The target is an excisionase family DNA binding protein from Nesterenkonia: MNDPRLIDDLLEGFPDLATPQEVGDLLRVGIVTINKWMRSGHIPSIRAGLRVNRIPKKELREFLLNADEMKDPDAEARDEKEGSGSDE

The starting binder is a nanobody: EVQLVESGGGLVQAGGSLRLFCAASGFTFSTYNMAWLRQAPGKRREWVALINSDGNTRYAKSVKDRFTISRDNAKNTVSLQMNSLKPEDTAIYFCAKYRASPSGFSLSWGQGTQVTVSS

Modelled complex:
């Protein structure tokens, strides 16, 4: 688990309900990646209107506390490896 | 092996300037986001400045307009230009790399370099 105090410091002043773009800007991650996370359920989002999604700060915090550095130093797309393995 | 080596720290008078450097090796530098963290005596480690692989930046409120983060992907270096230094900027400064993935948030940093700002 990442240091909660470092994660809380990163989120200081961040909106309680953020747009996907705002989350991407915070993490310095592209909007395509944030949209992938929302679609796959890795970071929960809520509907704030028709086709308008927001990411709650609490859910973002829980995502950021999850440290994945022990599994693979360059595993930035680890969940996508399952696409090469098929039952069919 | 991943290495982040900070340098450029030292003693400086309040109001002065200092430039920190970070040499990175052992990973594909251009694909990682980079940052500076700091830890003052008796305080927790905190974010100072962030720069993504495309060069976009973000700063802590306490250092905005005084500090400038930059990177050189050809040299695998990160710099922190610190202007108008204050005694409260006294801390160990750490070069960090980070990346978010579907399974979590990867963050690691080097050994740090001491910056001491005298009044």

The site offers hydrophobic side chains, including target Leu6, Leu10, Leu27, Trp37 and Leu64, along with charged Arg28 and Asp68. The binder's framework covers target Leu6, CDR1 and CDR2 meet target Arg28, and CDR3 reaches target Trp37, Leu64 and Asp68. Numbering runs sequentially along each chain and follows no antibody scheme. All structures and binding outcomes here are computed rather than measured.

Problem: How does the starting design respond to N33Q+T57W+S103L?

Solution: It is predicted to bind worse. Binder positions 33 and 57 lose hydrogen bonds with target Arg28, and position 103 in CDR3 loses those with target Asn66 and Asp68. The pose also shifts, and no single swap can be blamed.

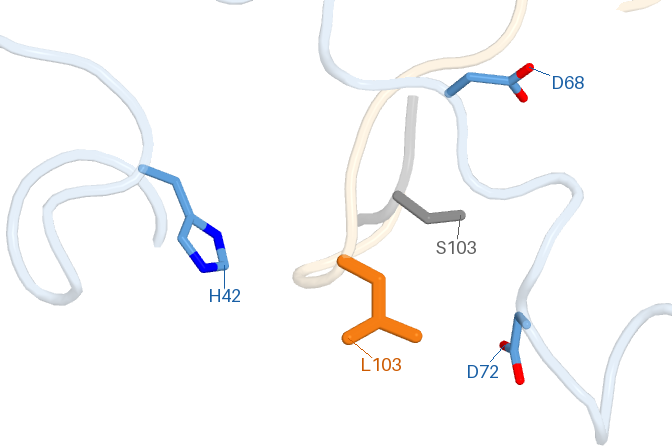
S103L is shown near target His42, Asp68 and Asp72, with the old side chain gray, the new one orange and target residues blue. Only one of the repeated predictions is pictured each time, with dashes for its possible hydrogen bonds; a bond that most other predictions lack is treated as absent in the text.

Problem: What does P102R do in CDR3?

Solution: The prediction is about level, so proline stays. Arginine still rests against target Trp37 and His42, trading a backbone hydrogen bond to His42 for a salt bridge with target Asp79. Gain and loss may cancel.

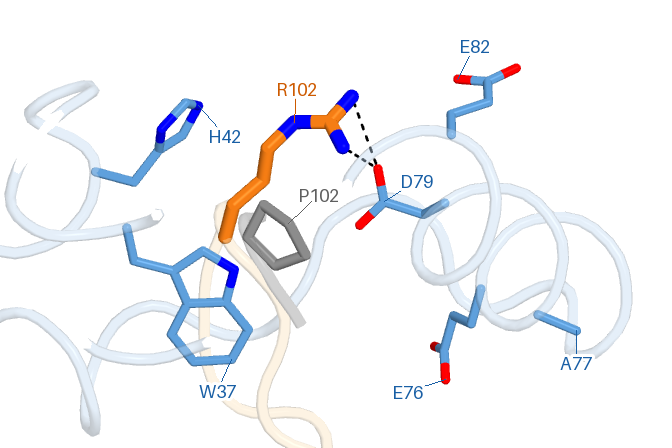
P102R is shown with target Trp37, His42 and Asp79.

Problem: What follows from L50T+S101T+G104H, in CDR2 and CDR3?

Solution: This step comes out behind in the prediction. The original residues only graze the target, and the variant cannot be placed reliably, so the contacts leave the loss unexplained.

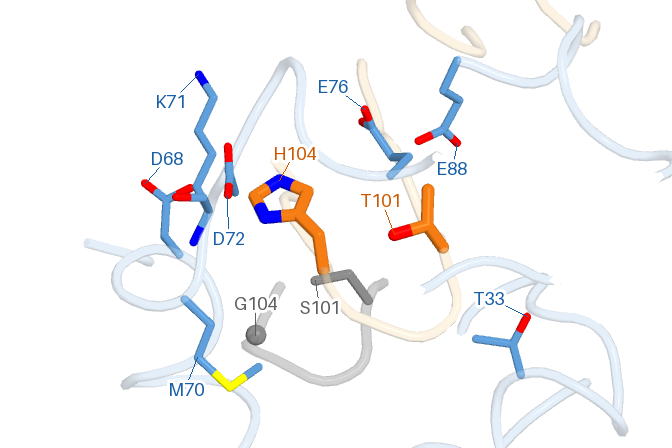
S101T+G104H is shown with target Thr33, Asp68 and Met70.

Problem: Does Y32F in CDR1 matter?

Solution: Predicted binding is essentially unchanged, and tyrosine stays. It only brushes target Asp74, while phenylalanine makes no lasting contact, suggesting that the hydroxyl contributes little.

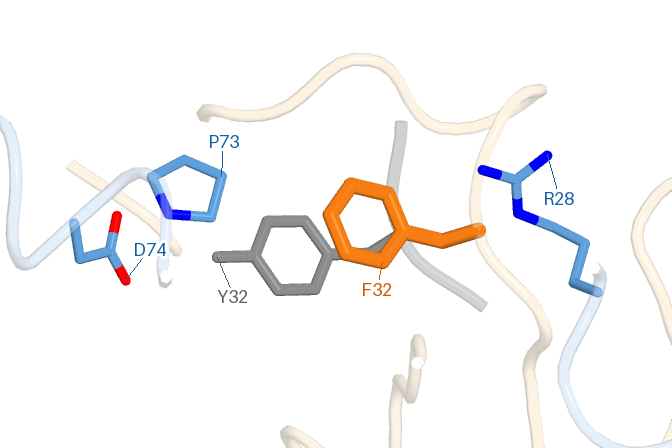
Y32F is shown with target Arg28, Pro73 and Asp74.

Problem: How does S53K+S103E+L107A fare?

Solution: It is predicted to bind far worse, with no dependable pose. Binder Ser53 has no stable contact to lose. In CDR3, glutamate may repel target Asp68, serine's hydrogen-bond partner, while alanine may leave target Leu6 less covered.

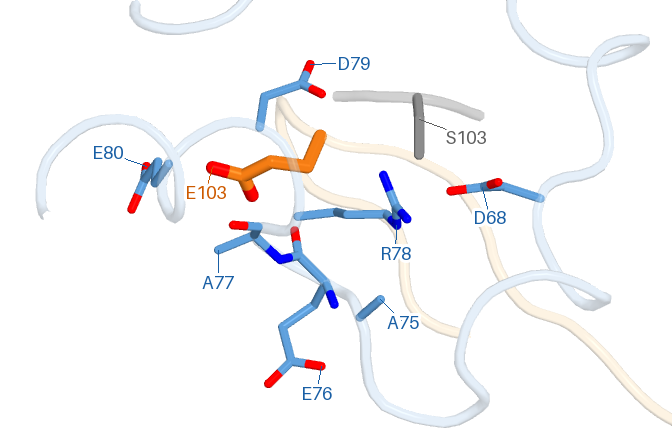
S103E is laid onto the earlier pose near target Asp68, Glu76 and Asp79.

Problem: What happens with F105L in CDR3?

Solution: It is predicted to bind better and becomes the best design so far. Leucine keeps the contact with target Leu64 and the backbone hydrogen bonds to target Asn2 and Asn66. Packing against target Ile7 disappears, as do hydrogen bonds from binder Pro102 and Ser103. A smaller hydrophobic side chain may fit more easily, but the contacts do not explain the gain.

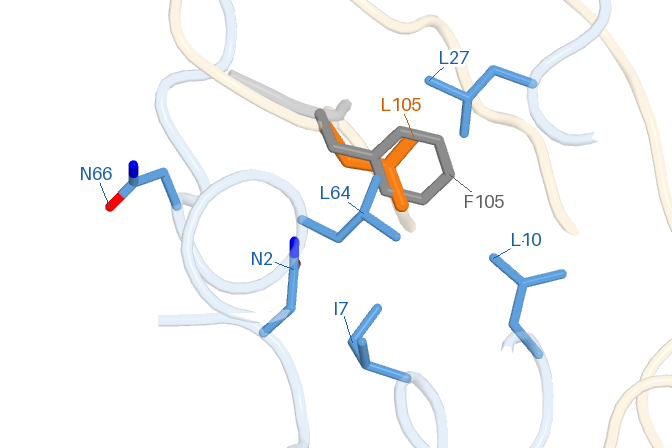
F105L is shown with target Asn2, Ile7, Leu64 and Asn66.

Problem: With binder Leu105 carried forward, what does N56K+S103G+L105F do?

Solution: The prediction puts it behind. Binder position 56 still skims target Arg28, now with a like charge, glycine gives up packing against target Asp68, and the pose moves. Phenylalanine regains target Ile7 but undoes the previous step's favorable swap.

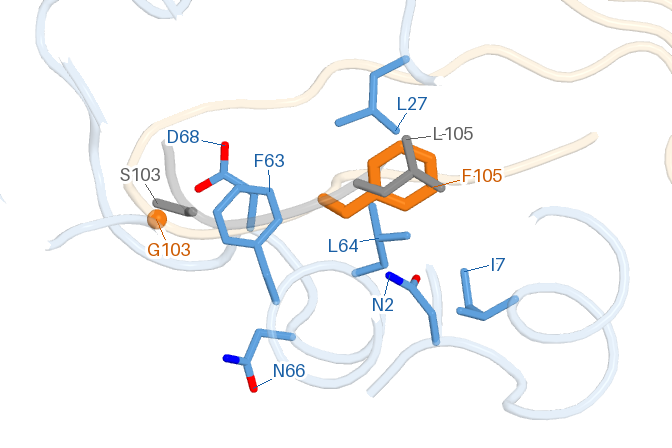
S103G+L105F is shown with target Ile7, Leu64 and Asp68.

Problem: How does CDR3 take G104V+S106N+L107S?

Solution: The variant falls far behind in the prediction and has no reliable pose. Binder Gly104 and Ser106 make only glancing contacts, whereas Leu107 lies against target Leu6. Serine may weaken that hydrophobic contact, or valine may restrict the loop.

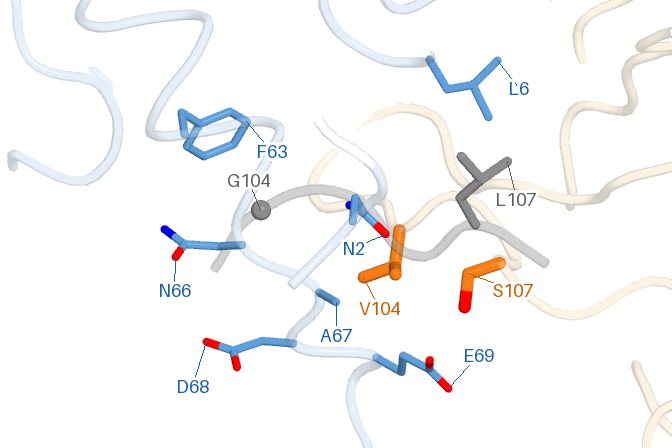
G104V+L107S is laid onto the earlier pose near target Leu6, Phe63 and Asn66.

Problem: What is the effect of N52E in CDR2?

Solution: Predicted binding is far worse. Binder Asn52 sits against target Arg28, so an acid looks suitable, yet no trustworthy pose emerges. Glutamate may be too long for the space.

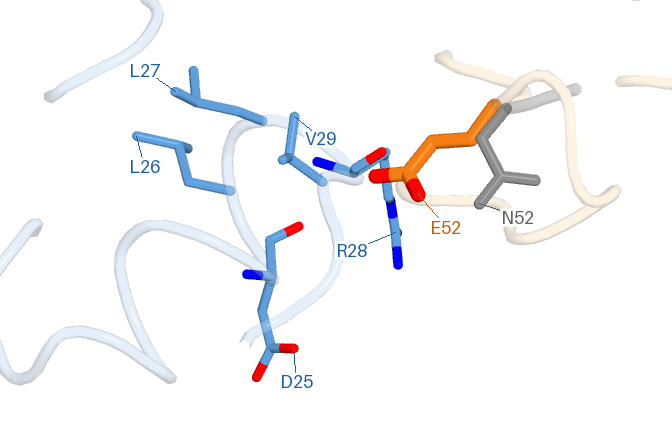
N52E is laid onto the earlier pose near target Leu27 and Arg28.

Problem: Where does L105R leave the design?

Solution: It comes out far behind in the prediction, without a settled pose. Binder Leu105 nestles against target Leu64, a nonpolar setting that probably accommodates a charge poorly.

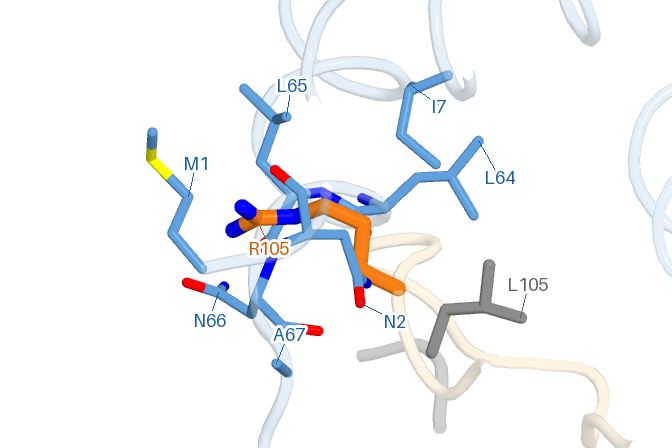
L105R is laid onto the earlier pose near target Ile7, Leu64 and Asn66.

Problem: What comes of L50Y+A100I+S103R?

Solution: The combination is predicted to bind worse. Binder Tyr50 packs against target Leu10, binder Ile100 adds target Val29 and Phe63, and binder Arg103 forms a salt bridge with target Asp68. However, framework Trp109 loses target Leu6. The added bulk may disturb the existing fit.

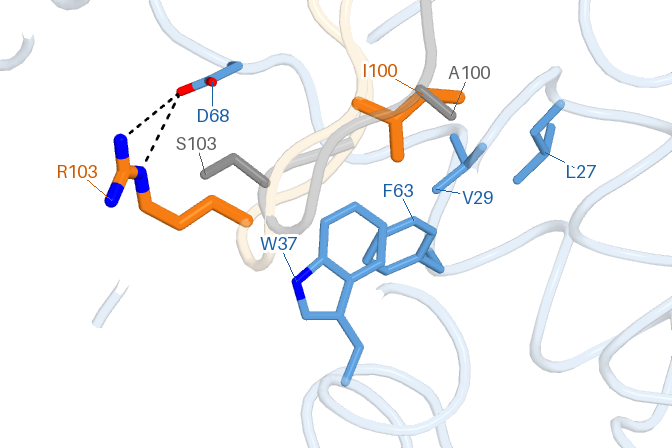
A100I+S103R is shown with target Val29, Trp37, Phe63 and Asp68.

Problem: How does L105N compare with the best design so far?

Solution: It is predicted to bind far worse and cannot be placed with confidence. Asparagine is close to leucine in size, so its polarity beside target Leu64 is the likelier problem.

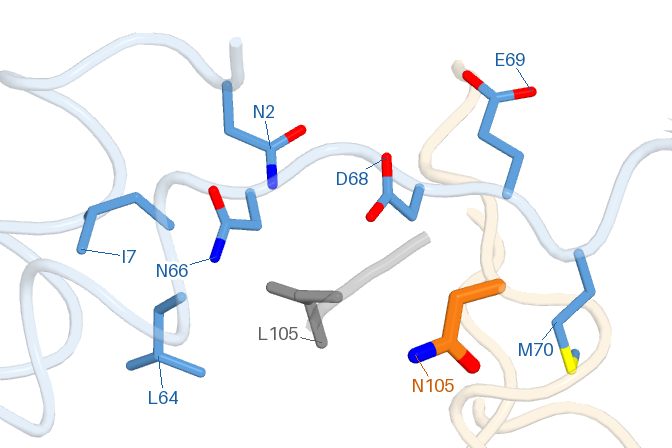
L105N is laid onto the earlier pose near target Asn2, Leu64 and Asn66.

Problem: What about N56Q+S103N+L105Y?

Solution: This step lands far behind in the prediction, with no dependable pose. It replaces a faint contact with target Arg28 and the residues resting on target Asp68 and Leu64. These effects cannot be separated here.

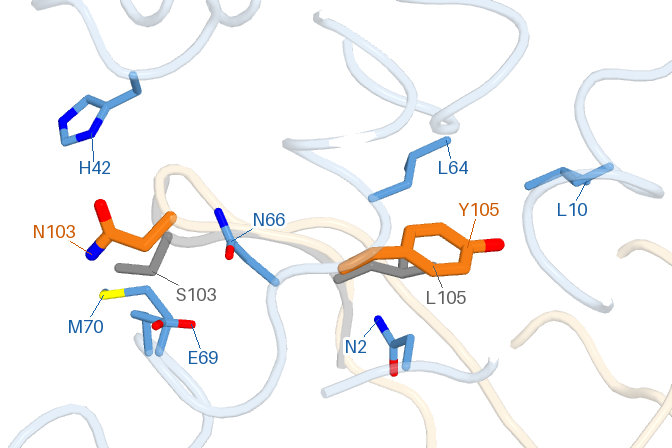
S103N+L105Y is shown with target His42, Leu64 and Asn66.

Problem: What does S106H change in CDR3?

Solution: The prediction is roughly a tie, so serine stays. A marginal contact with target Glu69 gives way to an equally marginal one with target Pro73.

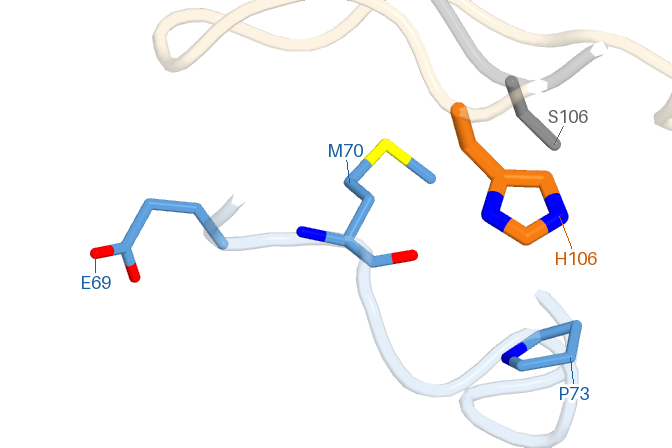
S106H is shown with target Glu69, Met70 and Pro73.

Problem: How does A100W fare in CDR3?

Solution: It is predicted to bind far worse, and its placement is uncertain. Alanine's methyl group tucks against target Leu27 and Trp37, where a large indole ring probably has no room.

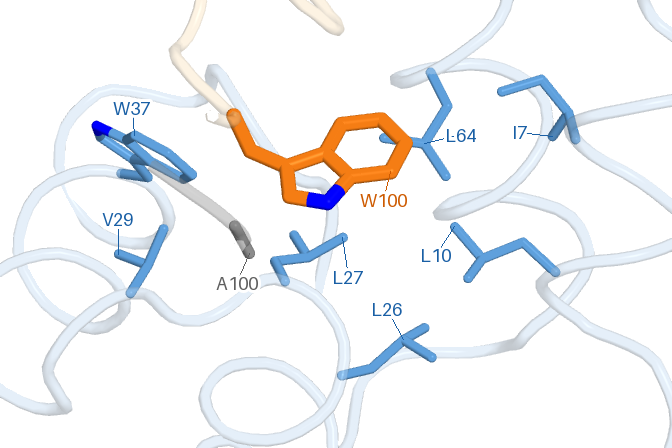
A100W is shown with target Leu27, Val29 and Trp37.

Problem: What results from N52D+N56D+S101K?

Solution: It comes out ahead in the prediction, and all three swaps are kept. Binder Ser101 lies against target Met70, whereas lysine forms a salt bridge with target Asp68. The pose shifts, and binder Ser103 no longer packs there. In CDR2, Asp52 keeps the packing against target Arg28, while Asp56 only grazes it. Complementary charge may help at both places, but no swap is tested alone.

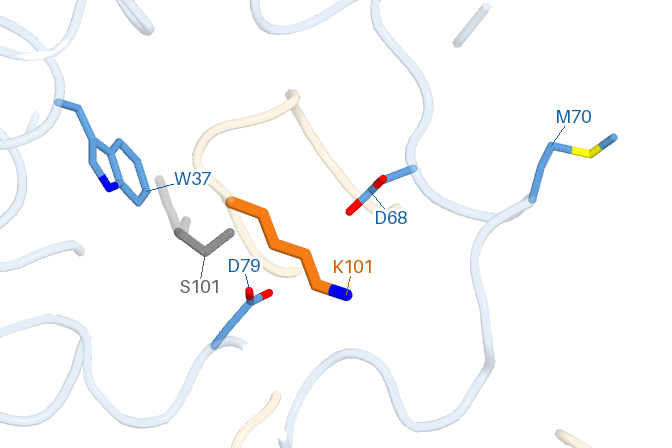
S101K is shown with target Trp37, Asp68 and Met70.

Problem: On this background, what does L105Y do alone?

Solution: Predicted binding is far worse, with no reliable pose. Both leucine and phenylalanine can sit against target Leu64, so tyrosine's hydroxyl may crowd the spot or lack a hydrogen-bond partner.

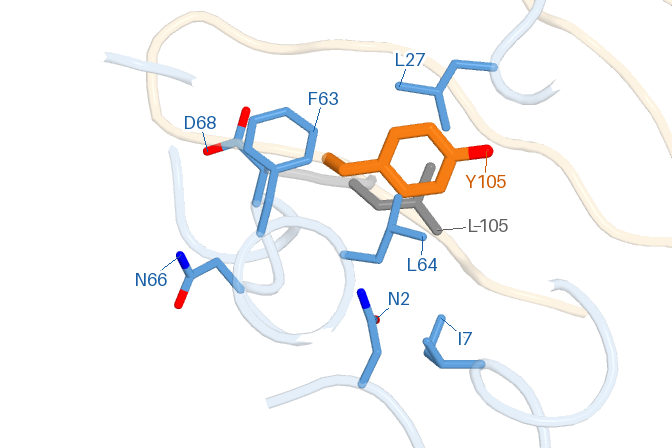
L105Y is laid onto the earlier pose near target Ile7, Phe63 and Leu64.

The overall best design carries N52D+N56D+S101K+F105L. It is predicted to bind far better than the start, with moderate confidence in the modelled interface.

Its sequence is: EVQLVESGGGLVQAGGSLRLFCAASGFTFSTYNMAWLRQAPGKRREWVALIDSDGDTRYAKSVKDRFTISRDNAKNTVSLQMNSLKPEDTAIYFCAKYRAKPSGLSLSWGQGTQVTVSS

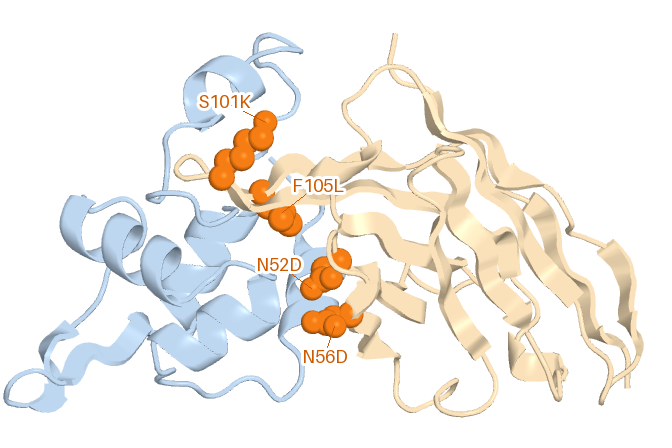
The whole final complex shows the target in pale blue, the binder in pale orange and the side chains changed from the start as orange spheres.

Against this target, the predictions favor hydrophobic contacts of the proper size. Framework Leu37, Trp47 and Trp109 cover target Leu6, although no step varies them. Binder position 100 suits a small alanine against target Leu27 and Trp37, while position 102 accepts proline or arginine against target Trp37 and His42. The clearest preference is for leucine at binder position 105, with its side chain on target Leu64 and its backbone hydrogen-bonded to target Asn2 and Asn66.

Around these contacts, the predictions favor complementary charges as a set: short acids at binder positions 52 and 56 near target Arg28, and lysine at 101 facing target Asp68. They disfavor glutamate at binder position 52, tryptophan at 100, and charged or polar groups at 105. Keeping binder Leu107 also looks prudent, though that evidence comes only from combined swaps.